# Fitting a minibinder to the helical face of an acetyltransferase

This site poses a problem of mixed chemistry. Small nonpolar side chains lie exposed on helices and a neighboring loop, with charged residues close around them. A binder has to cover the greasy parts without stranding a charge away from water. The target is a RimJ/RimL family protein N-acetyltransferase from Pseudonocardiaceae. No binder here has been made or tested, so all structures and binding effects are predictions.

Target sequence: MASNPEPDEIRTDRLLLRRVGPGDVRSAIAVMSDPETNRFNPAGTPSAEQAAKMLVEWQAHWARDDIGYWAVELSETGEVIGFGGLRHHELDGEPTLNLFYRFRPRHWGRGYAPEMARAAIDWASRDRPGRPVVIITDPDNTPSQRVAEKLGFAHVGERTTDEGPMVVWRRQEVTMVT

Starting binder, with 66 residues: MSDEKEKELSEFLARMFRSLDPKKATREEVESWIEIFEYFKKDPKYFPEELEEALEKLKELYRRLR

Predicted complex (target, then binder):
């Protein structure tokens, strides 16, 4: 009998990924309003109010689509070190899942972003099979592009957006032989 | 013990509410705002009357949205 809330958590070696919730307001501000995490953001660094509004939008995405961004916790400490996950994105008329993440600068260089991203990709292959995953990022965002390479994404080109040119990385799908 | 931190949180939530554009908010976004306000309302000493009024306005907006 499934009277309890179902688990919506994903565990990796070092991380717990859980749906963002209303208690994440302060962590969302800390991560999303940090100037360092916004080095490649052409709109600049969000204010605390703008960062909190992002949490509002992230919760709404979960409610609408049953997919969205997780809060990323270190399993050993319970610290929320970042946010990331998947959202529906149409690319050139094709439905895709856009992979996003941001981590606190003090936790960079520890392999957490690729660890979270791998878990998100594994989730997508189970819950949205056949839907390609994409990373869309600033051409100068070398760290994000290296993560895409490590995870088997292929560089597929650039797109012009309202915020300028963006590079698109696409994860190769499992090929079905007919 | 830290009344100043509680006042800072209350003022922050009020500013977040004032940044809401009711013409552009979706029903899911308004629900998300309500969830955040209800979460902080669980400890009523951190939820002064101005936030109660904001929450009531959010609930009114929610009822109007389709």
């Amino acid at each position: 009998m499934a009277s309890n809330p179902e688990p919506d958590e994903i565990r990796t070696d070092r991380l717990l990924l859980r749906r963002v919730g209303p208690g994440d307001v302060r962590s969302a501000i800390a991560v999303m309003s940090d100037p360092e995490t916004n080095r490649f953001n052409p709109a600049g660094t969000p204010s605390a109010e703008q960062a909190a509004k992002m949490l509002v939008e992230w919760q709404a995405h979960w409610a609408r689509d049953d997919i969205g961004y997780w809060a990323v916790e270190l399993s050993e400490t319970g610290e929320v070190i970042g946010f990331g996950g998947l959202r529906h994105h149409e690319l050139d008329g094709e439905p895709t899942l856009n992979l996003f993440y941001r981590f606190r600068p003090r936790h960079w260089g520890r392999g957490y972003a690729p660890e979270m991203a791998r878990a998100a990709i594994d989730w997508a292959s189970r819950d949205r099979p056949g839907r390609p995953v994409v990373i869309i990022t600033d051409p100068d965002n070398t760290p994000s592009q290296r993560v895409a390479e490590k995870l088997g994404f292929a560089h597929v080109g650039e797109r012009t957006t309202d915020e300028g040119p963006m590079v698109v990385w696409r994860r190769q799908e499992v090929t079905m032989v007919t | 013990m830290s009344d100043e931190k509680e006042k800072e949180l209350s003022e922050f939530l009020a500013r977040m509410f004032r940044s809401l554009d009711p013409k552009k908010a979706t029903r899911e976004e308004v629900e998300s705002w309500i969830e955040i306000f209800e979460y902080f309302k669980k400890d009523p000493k951190y939820f002064p009357e101005e936030l109660e009024e904001a929450l009531e306005k959010l609930k009114e907006l929610y009822r109007r949205l389709r």

The starting design presents two helices. On the first, F12 rests against target I29, A48 and E49, R15 forms a salt bridge with E49, and M16 covers A52. On the second, E28 lies against target A60, A63 and R64, while S32 hydrogen-bonds to Q59 and the backbone of V56. Binder W33 also meets V56, I36 sits on P22 and V25, and Y39 lies over P22 and G23.

Each round mutates the incumbent, meaning the best design so far, and is compared with it.

## Round 1: I36A

I36A gives a far poorer predicted binder. The isoleucine on helix 2 covers target P22 and V25, and the alanine variant has no dependable bound pose. A lone methyl group probably cannot fill the space over those nonpolar residues. The starting design remains the incumbent.

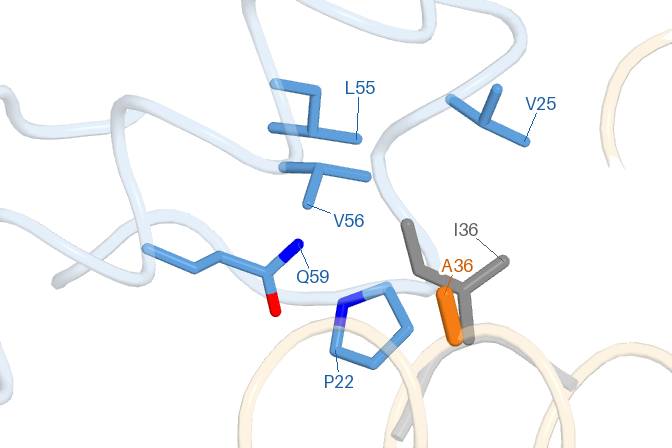
Binder I36A near target P22, V25, L55, V56 and Q59, with the old side chain gray, the new one orange and target residues blue. Dashes in these pictures mark polar contacts in a single prediction; the text goes by what most predictions agree on, which may be fewer bonds.

## Round 2: L9K

With L9K, the design is a much poorer predicted binder, and the mutation is dropped. L9 on helix 1 only grazes target R26, and the variant cannot be docked with confidence. Lysine would bring a positive charge toward that arginine and replace a leucine that may help hold the binder together.

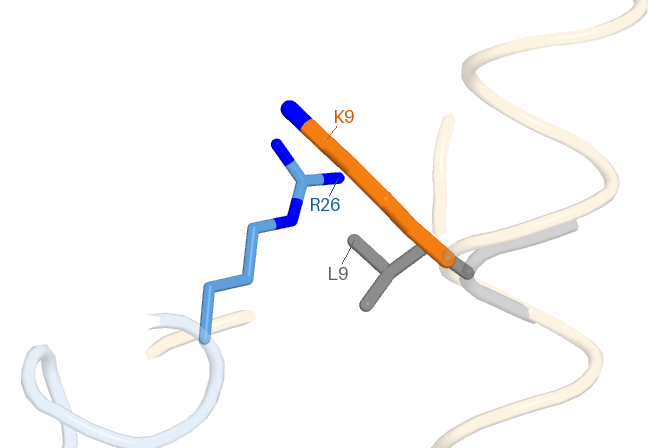
L9K overlaid on the earlier pose, beside target R26.

## Round 3: Y39P

Y39P is a poorer predicted binder, so tyrosine stays. Its ring lies across target P22 and G23, whereas the proline variant has no reliable placement. Proline lacks a backbone NH and may distort helix 2, so this says little about whether the ring itself is needed.

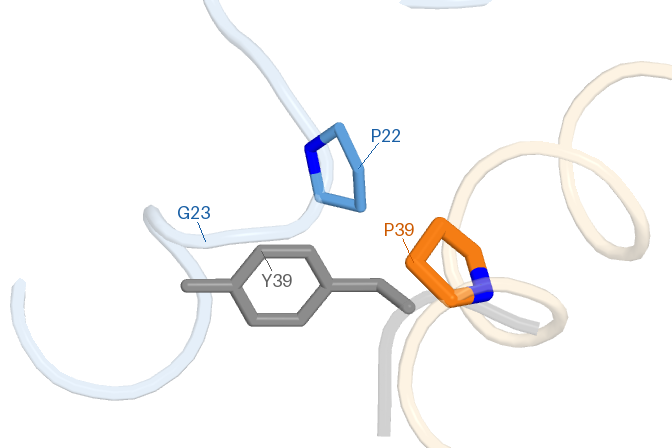
Y39P overlaid on the earlier pose, with target P22 and G23.

## Round 4: F12K, E35I and I36K

Together, F12K, E35I and I36K make a far poorer predicted binder and are discarded. Both lysines replace hydrophobic contacts, F12 at target I29, A48 and E49, and I36 at P22 and V25. E35 merely brushes P22 and Q59. No convincing complex emerges, plausibly because burying charge is costly, though the blame cannot be divided.

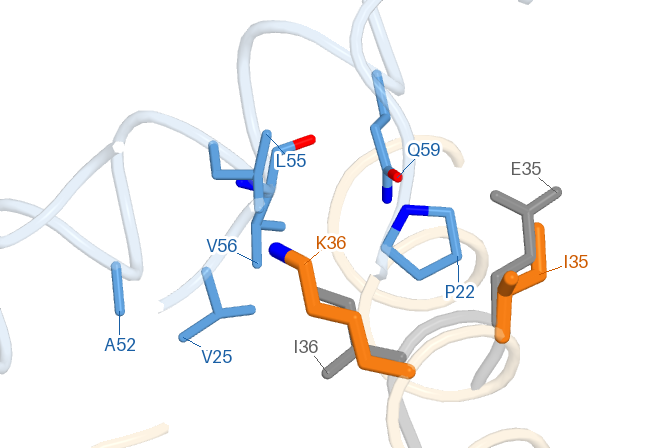
I36K and E35I on the earlier pose, near target P22, V25, V56 and Q59.

## Round 5: F40G

F40G yields a much poorer predicted binder with an uncertain pose, and is rejected. F40 hardly reaches target P22 and V25, so direct contacts explain little. The ring may support the binder's own core, and glycine's flexibility tends to destabilize helices.

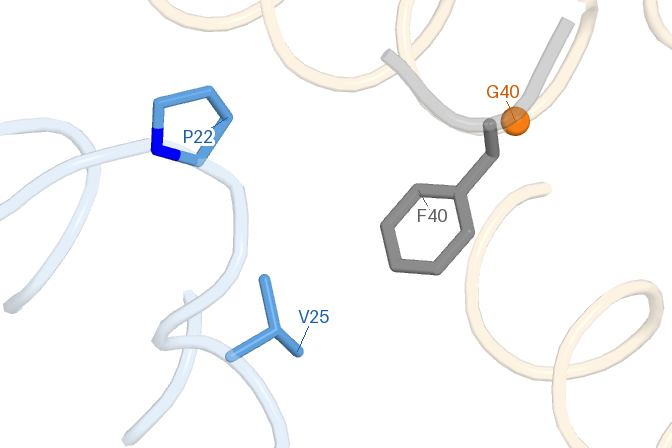
F40G on the earlier pose, next to target P22 and V25.

## Round 6: E35N, I36L and Y39E

The combination E35N, I36L and Y39E is a poorer predicted binder, leaving the incumbent in place. All three positions lie near target P22, and the new contacts cannot be read reliably. Leucine keeps the hydrophobicity of I36 but branches differently, while glutamate puts a charge where Y39 covers P22 and G23. Either could matter, as could the asparagine.

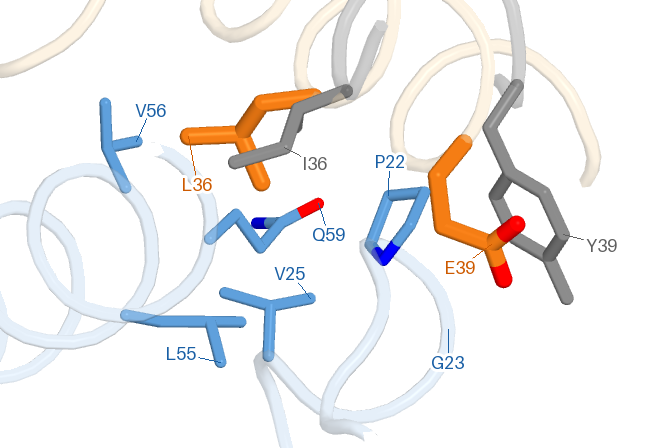
I36L and Y39E near target P22, G23, V25 and V56.

## Round 7: M16E, Y39A and F40H

M16E, Y39A and F40H produce a far poorer predicted binder, and none is kept. The variant finds no secure pose. It places a carboxylate where M16 covers target A52, removes the ring over P22 and G23, and makes position 40 more polar. The combined loss of nonpolar surface is a likely cause.

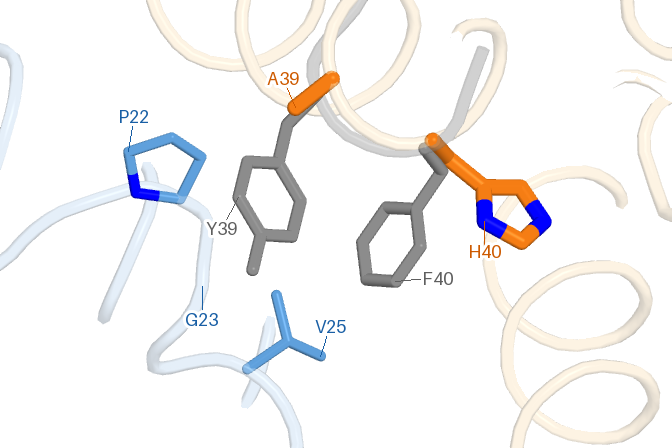
Y39A and F40H on the earlier pose, with target P22, G23 and V25.

## Round 8: W33M

W33M makes a far better predicted binder and becomes the incumbent. Methionine contacts target V56 just as tryptophan does, and the gains appear nearby: binder M16 now reaches V56, and I36 reaches L55. My reading is that a slim, flexible side chain lets both helices settle around V56 more closely than the rigid indole allows.

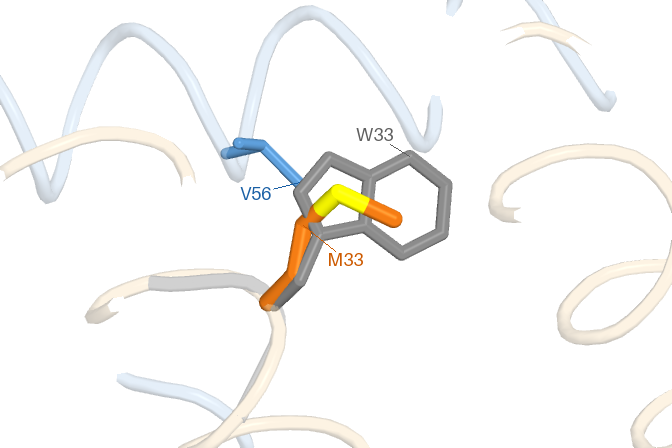
W33M beside target V56.

## Round 9: E6D

Adding E6D gives a better predicted binder, and the mutation carries forward with W33M. The glutamate on helix 1 scarcely meets target R26, but aspartate forms a salt bridge with it. The charge is the same, so the shorter side chain probably positions it better.

Binder L9 also settles against R26. In exchange, K5 loses a backbone hydrogen bond to R26, F12 loses contact with I29, and I36 comes away from V25.

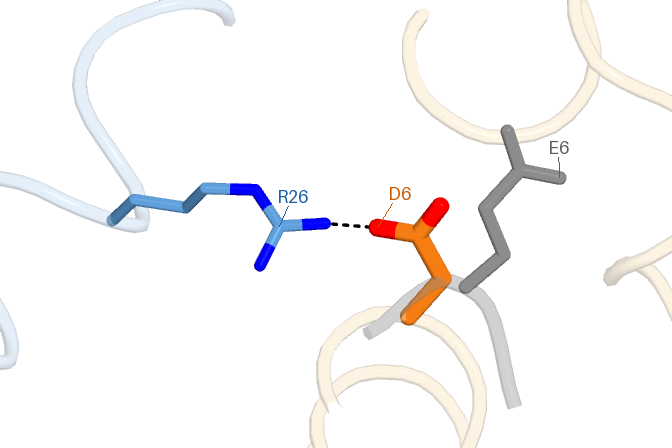
E6D beside target R26.

## Round 10: L13R, R15Q and E35K

L13R, R15Q and E35K result in a much poorer predicted binder with no trustworthy pose, so the incumbent stands. Glutamine cannot preserve the salt bridge from R15 to target E49. Positive charges also replace L13, which skims A52, and E35, which now rests on P22. The lost ion pair is only one possible cause.

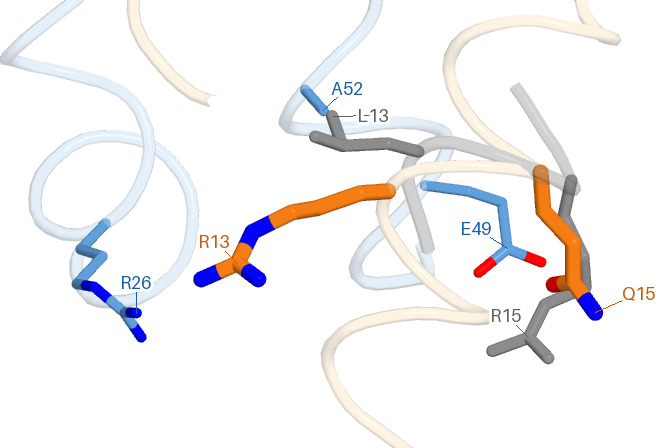
R15Q and L13R on the earlier pose, near target R26, E49 and A52.

## Round 11: L9D, E28F and S32F

With L9D, E28F and S32F, the design is a far poorer predicted binder, and all three are dropped. Its placement is unresolved. Phenylalanine cannot make the side-chain hydrogen bonds of S32, which sits against target V56 and Q59. The other new ring may crowd A60, A63 and R64, where E28 lies. Aspartate could suit R26, but it removes the leucine covering V25.

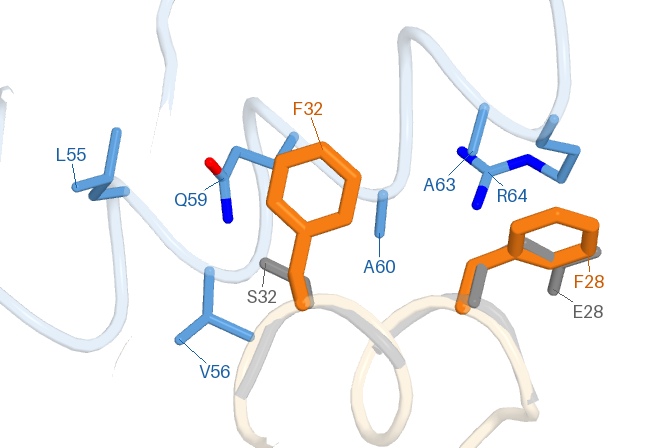
S32F and E28F on the earlier pose, near target V56, Q59, A60, A63 and R64.

## Round 12: L20S

L20S is a much poorer predicted binder and is not retained. L20 sits in a binder loop with no consistent target contact, yet the serine variant lacks a reliable pose. The interface does not explain this. Perhaps the leucine anchors the loop that joins the two binding helices.

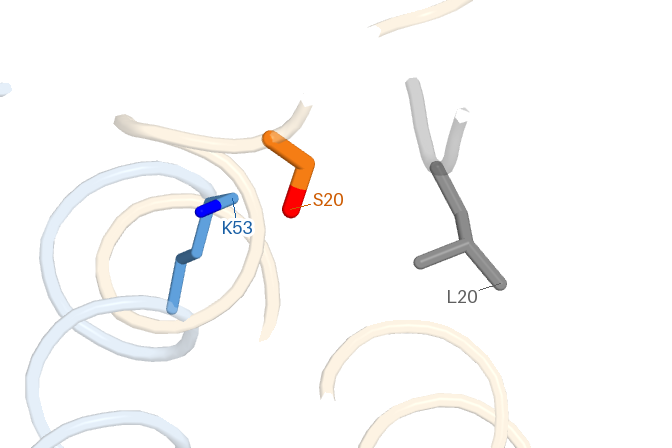
L20S on the earlier pose, with target K53.

## Round 13: F12K

On its own, F12K gives a far poorer predicted binder, so phenylalanine stays. F12 lies against target A48 and E49, and lysine might seem a natural partner for that glutamate, but no confident complex forms. The position probably needs nonpolar cover more than another ion pair, especially as binder R15 already engages E49.

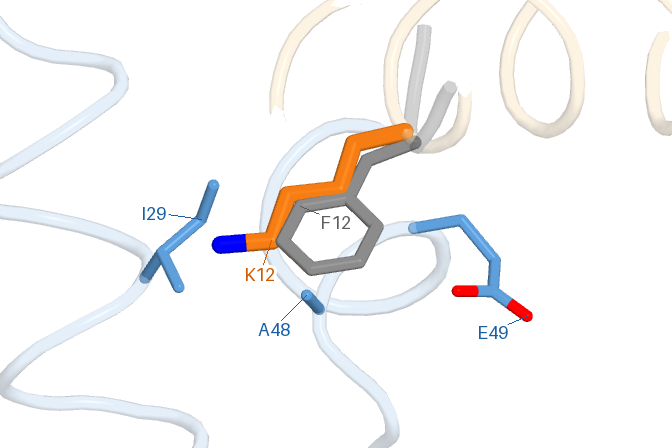
F12K on the earlier pose, near target I29, A48 and E49.

## Round 14: L9M, F12V and Y39N

The set L9M, F12V and Y39N is a better predicted binder and takes over as incumbent. M9 keeps leucine's contacts with target V25 and R26 and adds I29. V12 still meets A48 and E49 despite its smaller size, while N39 retains P22 and gives up G23.

Valine may leave room for methionine to reach I29, but no single mutation can be credited. In this combination, at least, neither aromatic ring is required.

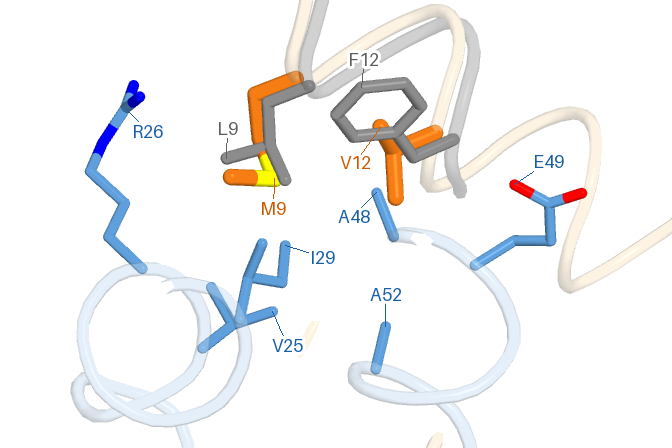
L9M and F12V among target V25, R26, I29, A48, E49 and A52.

## Round 15: V12K

V12K turns the design into a much poorer predicted binder and is rejected. Valine covers target A48 and E49, while the lysine variant again has no dependable pose. Since this position accommodates both a large and a small hydrophobe, charge looks more troublesome than size.

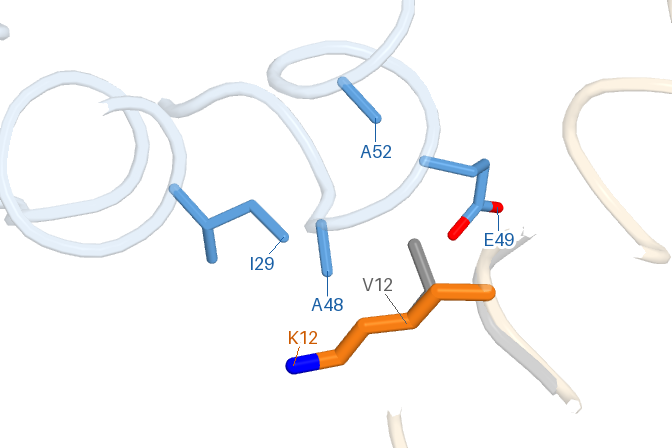
V12K on the earlier pose, near target I29, A48, E49 and A52.

## Round 16: S19L

S19L makes a far poorer predicted binder, and the incumbent is unchanged. S19 on helix 1 only glances off target K53, and the leucine variant cannot be placed confidently. That faint contact offers little explanation, though a bulky hydrophobe may fit badly at this polar edge.

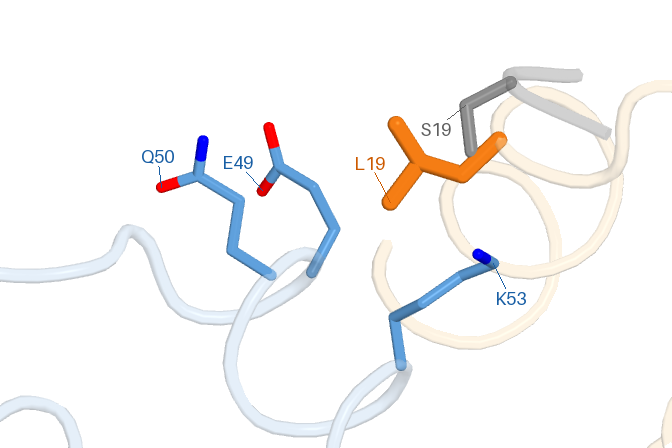
S19L on the earlier pose, near target E49, Q50 and K53.

## The resulting design

The best design overall comes from round 14 and carries E6D, L9M, F12V, W33M and Y39N. It is a far better predicted binder than the start, with a confidently modelled interface.

Final sequence: MSDEKDKEMSEVLARMFRSLDPKKATREEVESMIEIFENFKKDPKYFPEELEEALEKLKELYRRLR

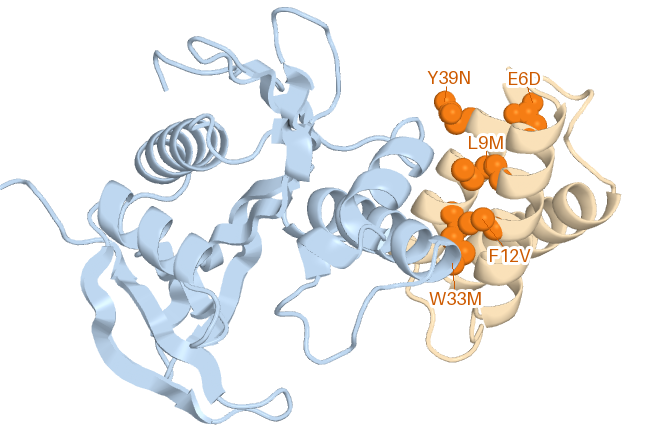
The final complex, with the target pale blue, the binder pale orange and side chains that differ from the start as orange spheres.

## What this target wants

The predictions favor a nonpolar center built from moderately sized side chains. Around target V56, that means methionine at binder position 33, M16 extending across A52 and K53, and I36 spanning to P22 and L55. On helix 1, they favor hydrophobes at 9 and 12, with M9 over V25, R26 and I29, and V12 over A48 and E49.

Around that center, the favored model pairs binder D6 with target R26 and R15 with E49. A small S32 hydrogen-bonds to V56 and Q59, E28 lies over A60 and A63, and E35 and N39 border P22. The individual value of R15, E28 and S32 is less certain, since they change only in combinations. Binder E29 contacts V56 but sits near the like-charged target E57, a possible weakness that remains untested.

The predictions argue against lysine at 9 or 12, alanine at 36, proline at 39 and leucine at 19. They also favor keeping L20 and F40, which make little or no target contact but may hold the binder in shape.